# Side-chain changes in a minibinder against a Nocardia WXG100 protein

The starting design is a 78-residue minibinder whose two helices lie along a largely helical target, a WXG100 family type VII secretion target from Nocardia.

Target sequence: MGKDLDFKGEHAERVAGEVDALSERIQAVLTKISGAETALWGCWGTDKTGQAFANGDNKNGYIASSEGQREVIASYPEFLSGDKGYAPEFRAAAKLLNATEQGNKAEIERPGRARR

Starting binder: MSRPVTLLRPLLKKMKGGRPGFKQIKKQFKAASDAIKKYKGDNPASKLFEEFADDLEDIADDMEDIFDEAFEILEEAL

Co-folded model of the target and the binder:
């Protein structure tokens, strides 16, 4: 019975599916952030207090940080679930490892062969 | 062939480098919420930024768990 191989294949597919779901969650959050930035831009006001929040005291405020960090967020859906992303590559790796496991199982079943 | 781990290792490195990015972004949105509350009281903008921080924290935690599990599967197969 190939139960261990079936389990590893199902386990790997579940993990790949979780990566795909994570990619979707990241896209949803990015969409919410982008919409909120449009609607709330400048919510900190034009007084000294609000400008300190937006710009900081050495270009370390919200604006500078947000632009760089949003690029990081936006890079993840393709990286996780794109055609050459983690999920499809992980599925391919799991398929190849299942094929290797089948070969090892056949070696064990032959009389006189070395153990795994 | 051991090509599957070799192909995934650069992606894993990129992903592990991105996890601190998500936690840093979370800290920024939390700081934005706190700063707005400090000067203007609790309001819809501060609450929205706090919600973004919470969402990103959840994503970062789940990302760590999912990728640790994926890495364990690959390491055990080697």
């Amino acid at each position: 019975m190939g139960k261990d191989l079936d389990f590893k294949g199902e386990h790997a597919e579940r993990v790949a599916g979780e990566v795909d779901a994570l990619s979707e969650r990241i896209q949803a959050v990015l969409t919410k952030i982008s919409g909120a930035e449009t609607a709330l831009w400048g919510c900190w006001g034009t007084d000294k207090t609000g400008q300190a929040f937006a710009n900081g005291d050495n270009k370390n405020g919200y604006i500078a940080s947000s632009e760089g960090q949003r690029e990081v967020i936006a890079s993840y859906p393709e990286f996780l679930s794109g055609d050459k992303g983690y999920a499809p590559e992980f599925r391919a790796a799991a398929k190849l490892l299942n094929a290797t496991e089948q070969g090892n199982k056949a070696e064990i079943e032959r009389p006189g062969r070395a153990r795994r | 062939m051991s090509r599957p781990v070799t192909l995934l290792r650069p992606l894993l490195k990129k992903m592990k480098g991105g996890r601190p990015g998500f936690k840093q972004i979370k800290k920024q949105f939390k700081a934005a919420s706190d700063a707005i509350k400090k000067y203007k009281g609790d309001n819809p903008a501060s609450k929205l930024f706090e919600e973004f921080a919470d969402d990103l924290e959840d994503i970062a935690d789940d990302m760590e768990d999912i990728f640790d599990e994926a890495f364990e599967i690959l390491e055990e197969a080697l």

On the binder's first helix, L11 rests against target Y86 and E89, while I25 meets target Q69, V72 and I73. The second helix lays F52, L56 and I59 along the target between R25 and A36, and binder D55 and D62 form salt bridges with target K32 and R25, respectively.

All structures and outcomes here are a structural model's predictions, plausible but untested by experiment. Each variant is compared with the baseline, the best design up to that point.

## L to H at position 7, F to K at position 52

With H7 and K52 in the binder, predicted affinity falls. Binder F52 lies against target K32, I33 and A36. Lysine loses A36 and brings a positive charge near K32, whose salt bridge with binder D55 disappears. Repulsion and poorer packing are plausible causes, since position 7 only grazes target E89 with either residue.

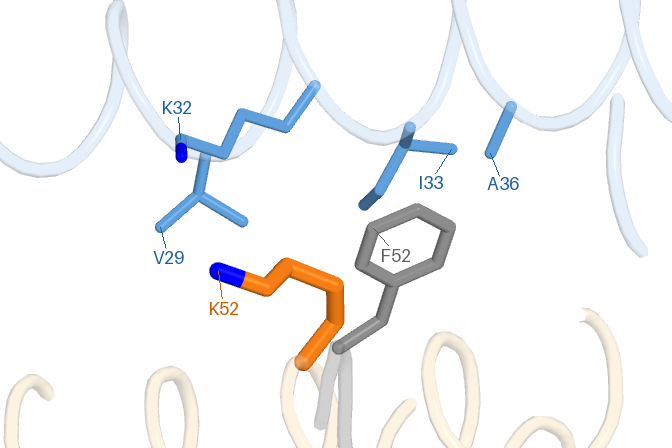
F to K at position 52 near target K32, I33 and A36, with the old side chain gray, the new one orange and target residues blue. In every panel, a dashed line is a polar contact in that particular model; some don't hold up in repeat predictions, and the text doesn't count them.

## L to N at position 56, I to R at position 59

Computed binding drops sharply with N56 and R59. In the baseline, binder L56 touches target V29 and I73, and binder I59 touches target R25, I26 and V29. The variant has no reliably modelled pose, so its contacts are unknown, but polar and charged groups probably suit this mostly nonpolar surface poorly.

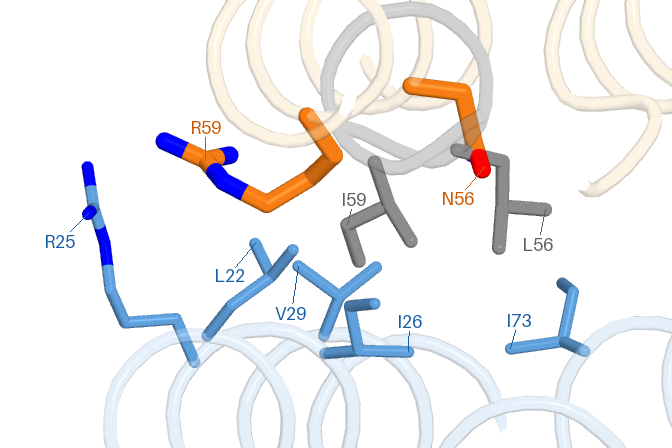
I to R at position 59 and L to N at position 56, with target R25, I26, V29 and I73.

## P to K at position 4, F to L at position 67

Introducing K4 and L67 leaves predicted affinity about the same, and neither is kept. Binder position 4 moves its contact from target L96 to L97, while leucine at 67 meets target Y86 as phenylalanine does. An aromatic ring at 67 therefore seems dispensable, although opposing effects could be cancelling.

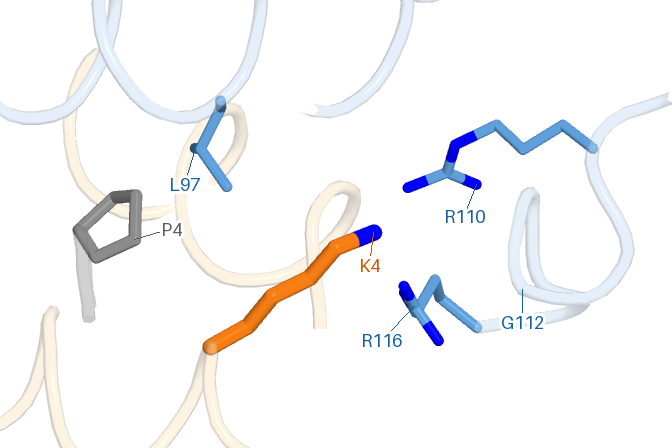
P to K at position 4 with target L97 and R110, the old binder overlaid on the new pose.

## L to R at position 12, I to Y at position 59

The variant carrying R12 and Y59 has much lower predicted affinity. Neither residue at binder position 12 makes a lasting target contact. Tyrosine at 59 keeps target V29 but loses R25 and I26, suggesting that its large, flat ring fits less well than compact, branched isoleucine. The starting design remains the baseline.

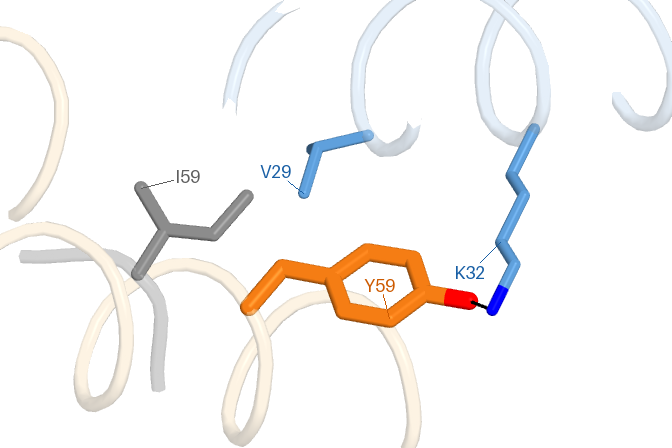
I to Y at position 59 with target V29 and K32, the old binder overlaid on the new pose.

## Q to N at position 28, A to S at position 70

With N28 and S70, computed binding goes up, and both enter the baseline. Serine preserves alanine's contact with target F90 and adds packing and a hydrogen bond to target Y86, supplying a hydroxyl with little extra bulk. Asparagine settles against target Q69, which glutamine only brushes. Elsewhere, binder K40 gains a hydrogen bond to the backbone of target W44 and a salt bridge with target D47. Either change could account for the gain.

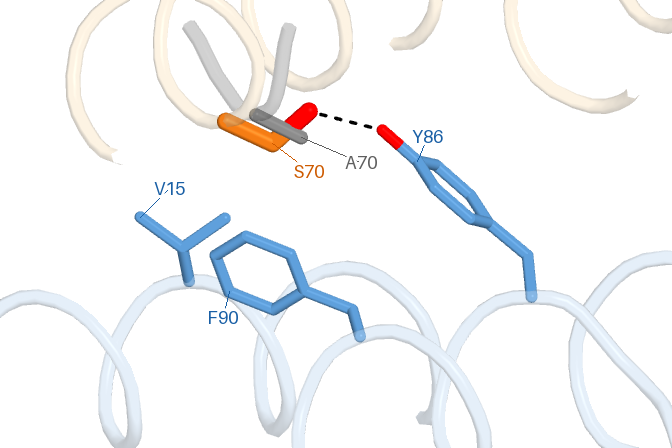
A to S at position 70 among target V15, Y86 and F90.

## A to L at position 35, K to F at position 40

Predicted affinity falls when the binder takes L35 and F40. Position 35 touches target F53 either way. Phenylalanine at 40 lies against target W44 and F53, but cannot reproduce lysine's hydrogen bond to W44 or its salt bridge with target D47. The added nonpolar bulk apparently fails to compensate.

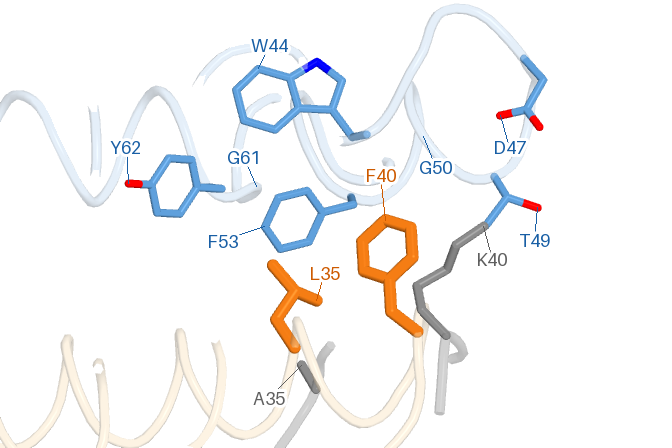
K to F at position 40 and A to L at position 35, near target W44, D47 and F53.

## L to I at position 12, L to Q at position 48

Predicted affinity rises with I12 and Q48, and both are carried forward. Glutamine keeps leucine's contact with target L40 and also reaches A36; its methylene groups can pack even though its tip is polar. Isoleucine at 12 gains a faint contact with target Y86, while binder F67 loses target L80 and Y86. These mixed shifts do not clearly explain the improvement.

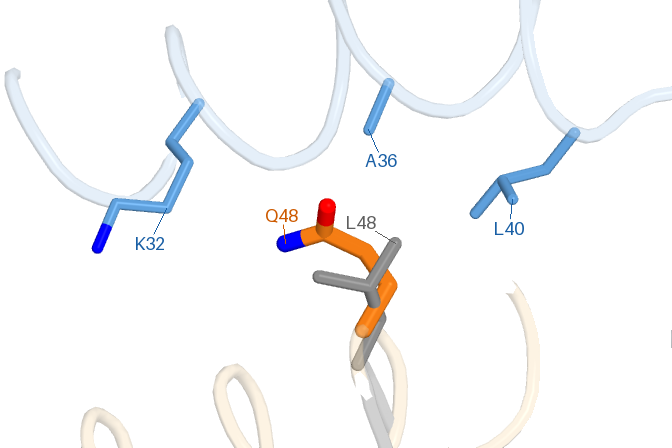
L to Q at position 48 beside target K32, A36 and L40.

## M to I at position 15, N to Q at position 28

Combining I15 with a return to Q28 sends computed binding down. Flexible binder M15 reaches target F79, L80 and Y86, whereas the shorter, branched isoleucine retains only Y86. Both amides at position 28 hydrogen bond to target Q69 in this comparison, making lost reach at 15 the likelier explanation.

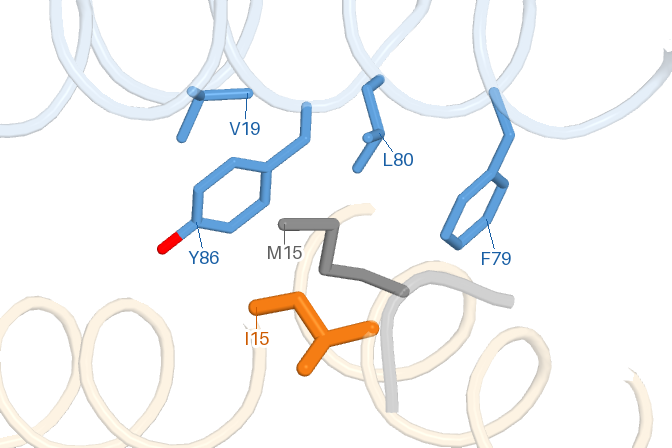
M to I at position 15 near target F79, L80 and Y86.

## K to Q at position 40, I to Q at position 59

With glutamine at both 40 and 59, predicted affinity falls steeply. Binder Q40 keeps the hydrogen bond to the backbone of target W44, but has no charge to pair with D47. Binder Q59 gains a hydrogen bond to target R25, loses V29 and places an amide beside nonpolar L22 and I26. Both the missing salt bridge and this polar intrusion may contribute.

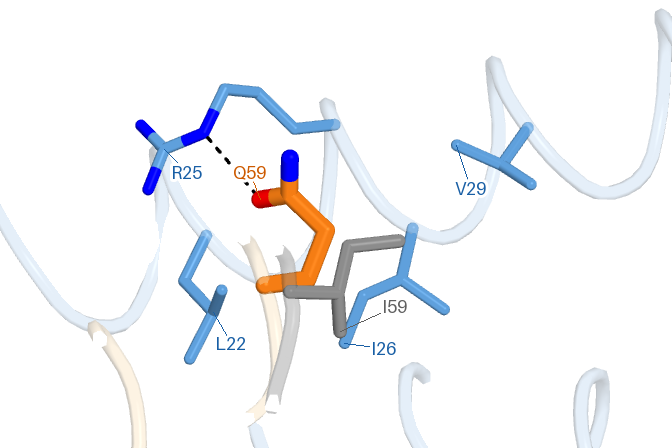
I to Q at position 59 among target L22, R25, I26 and V29.

## G to T at position 18, K to R at position 40

Predicted affinity is lower for the variant with T18 and R40. Threonine rests on target Y76 and forms a backbone hydrogen bond with it, where glycine makes only slight contact. Arginine preserves lysine's bonds to target W44 and D47. These local contacts do not explain the decline, although binder M15 and F22 lose target L80 and I73, respectively.

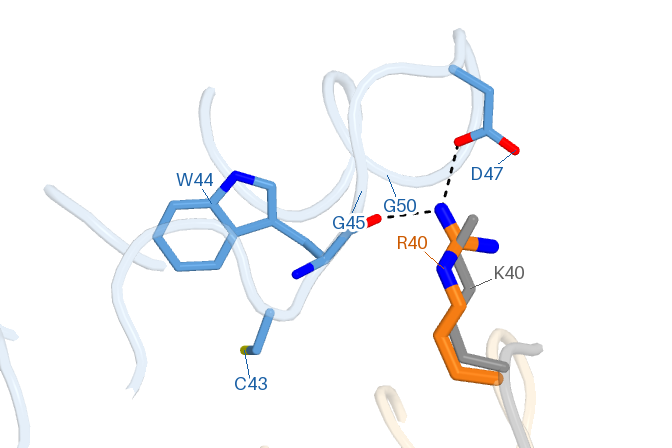
K to R at position 40 beside target W44, G45 and D47.

## Q to M at position 48, F to M at position 52

Computed binding goes down with methionine at 48 and 52. Binder position 48 still meets target A36 and L40, while position 52 keeps target I33 and A36 but loses K32. Phenylalanine's broad ring may cover the hydrocarbon stem of that lysine better than a narrow chain can.

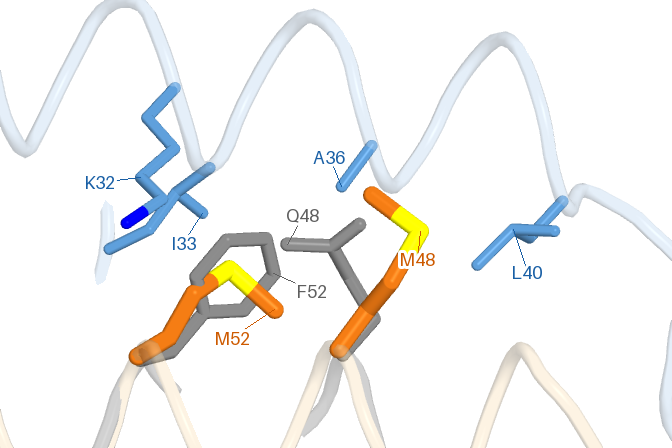
F to M at position 52 and Q to M at position 48, along target K32, I33, A36 and L40.

## K to D at position 14, E to P at position 69

The pairing of D14 and P69 lowers predicted affinity greatly. Binder K14 lies along target Y76 and F79, with a backbone hydrogen bond to Y76, whereas the short aspartate merely skims target Y86. Proline loses glutamate's contact with target V15 and its salt bridge with target R14. It may also distort the helix, consistent with neighbouring binder S70 losing its hydrogen bond to target Y86.

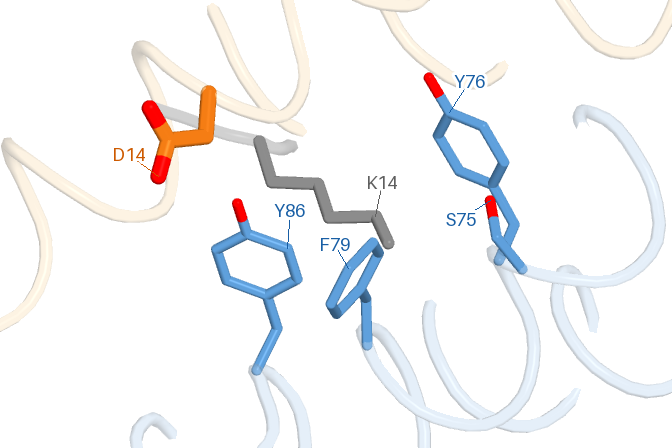
K to D at position 14 near target Y76, F79 and Y86.

## K to Q at position 30, A to L at position 77

With Q30 and L77, predicted affinity is higher, and this variant becomes the baseline. Binder position 30 has no persistent target contact in either form. Leucine at 77 meets target L97, as alanine does, but offers more nonpolar surface, and binder E76 gains contact with target K8. Better packing at this end is plausible, although the two changes are not separated.

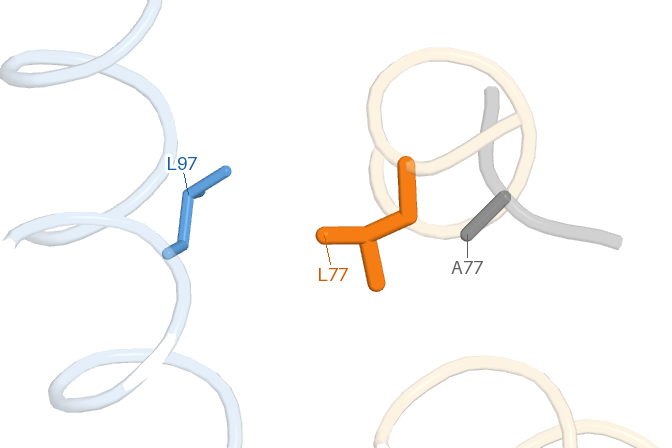
A to L at position 77 beside target L97.

## L to F at position 11, I to L at position 12

Computed binding goes down with F11 and a restored L12. Phenylalanine meets the same target residues as leucine: F79, G85, Y86 and E89. Binder position 12 exchanges target F90 for Y86, and binder M15 exchanges target L80 for F79. The larger ring may disturb its neighbours, but the contacts give no clear cause.

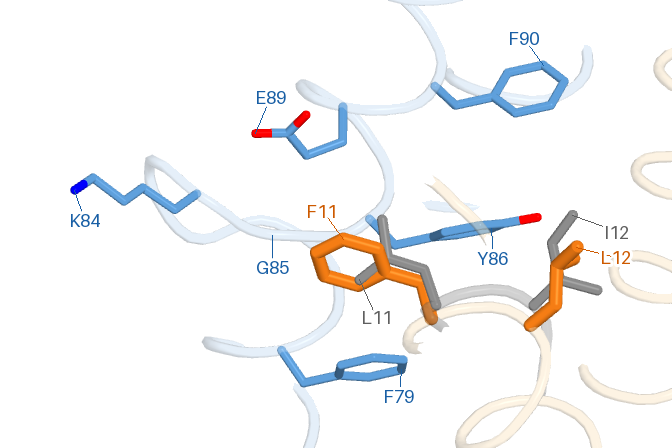
L to F at position 11 and I to L at position 12, near target F79, Y86, E89 and F90.

## I to F at position 25, I to V at position 73

Predicted affinity is far lower with F25 and V73. The binder shifts on the target, and position 25 leaves target Q69, V72 and I73 for Y76 and F79. The smaller valine at binder position 73 retains target H11 and F90 but loses A12 and V15. Excess bulk at one site and too little at the other may unseat the helices.

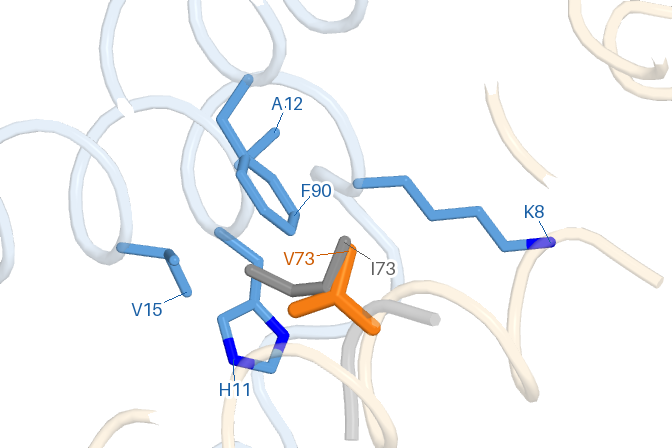
I to V at position 73 among target H11, A12, V15 and F90.

## L to K at position 56, E to S at position 69

With K56 and S69, computed binding goes down a long way. The pose moves, and lysine gives up leucine's contact with target I73, only glancing against target I33. Serine removes a negative charge near target E18 but also loses target V15. Any relief from repulsion seems outweighed by lost packing and the cost of a charge at a nonpolar site.

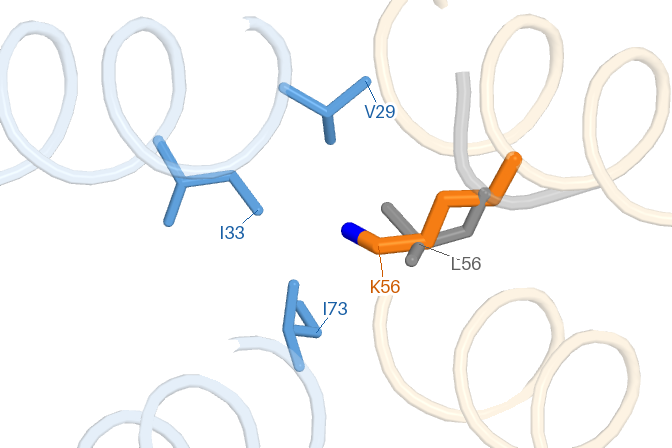
L to K at position 56 near target V29, I33 and I73.

## The resulting design and what the target favors

The best design carries Q to N at position 28, A to S at position 70, L to I at position 12, L to Q at position 48, K to Q at position 30 and A to L at position 77. Its predicted affinity is far higher than that of the start, and its interface is modelled with confidence.

Final binder: MSRPVTLLRPLIKKMKGGRPGFKQIKKNFQAASDAIKKYKGDNPASKQFEEFADDLEDIADDMEDIFDESFEILEELL

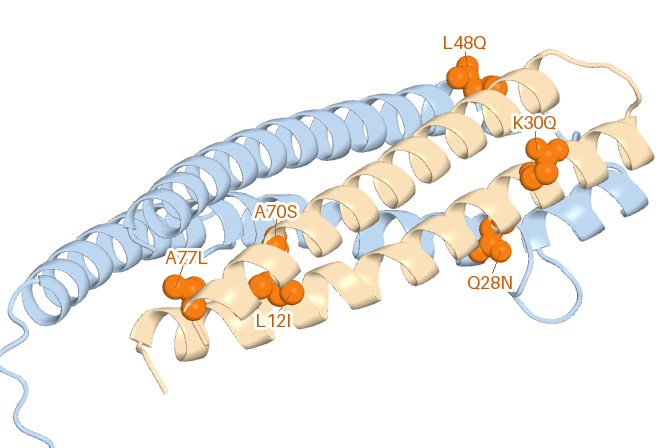
The final complex, with the target pale blue, the binder pale orange and side chains that differ from the start as orange spheres.

Because the changes come in pairs, preferences at single positions are inferences. The predictions favor a closely fitted nonpolar core on the binder: F52 against target K32, I33 and A36, L56 against target I73, and I59 against target L22, I26 and V29. Binder L11, I12, M15, I25, I73 and L77 extend this packing along both helices.

Around that core, the predictions favor lysine at binder position 40 for target W44 and D47, a small hydroxyl at 70 for target Y86, asparagine at 28 and glutamine at 48. Acidic binder residues 51, 55, 58 and 62 pair with target K32 and R25, although no variant changes them. The changes to avoid are those that accompany the largest predicted losses, notably polar or charged side chains at 56 and 59, aromatic bulk at 25 or 59, and aspartate at 14 together with proline within the second helix.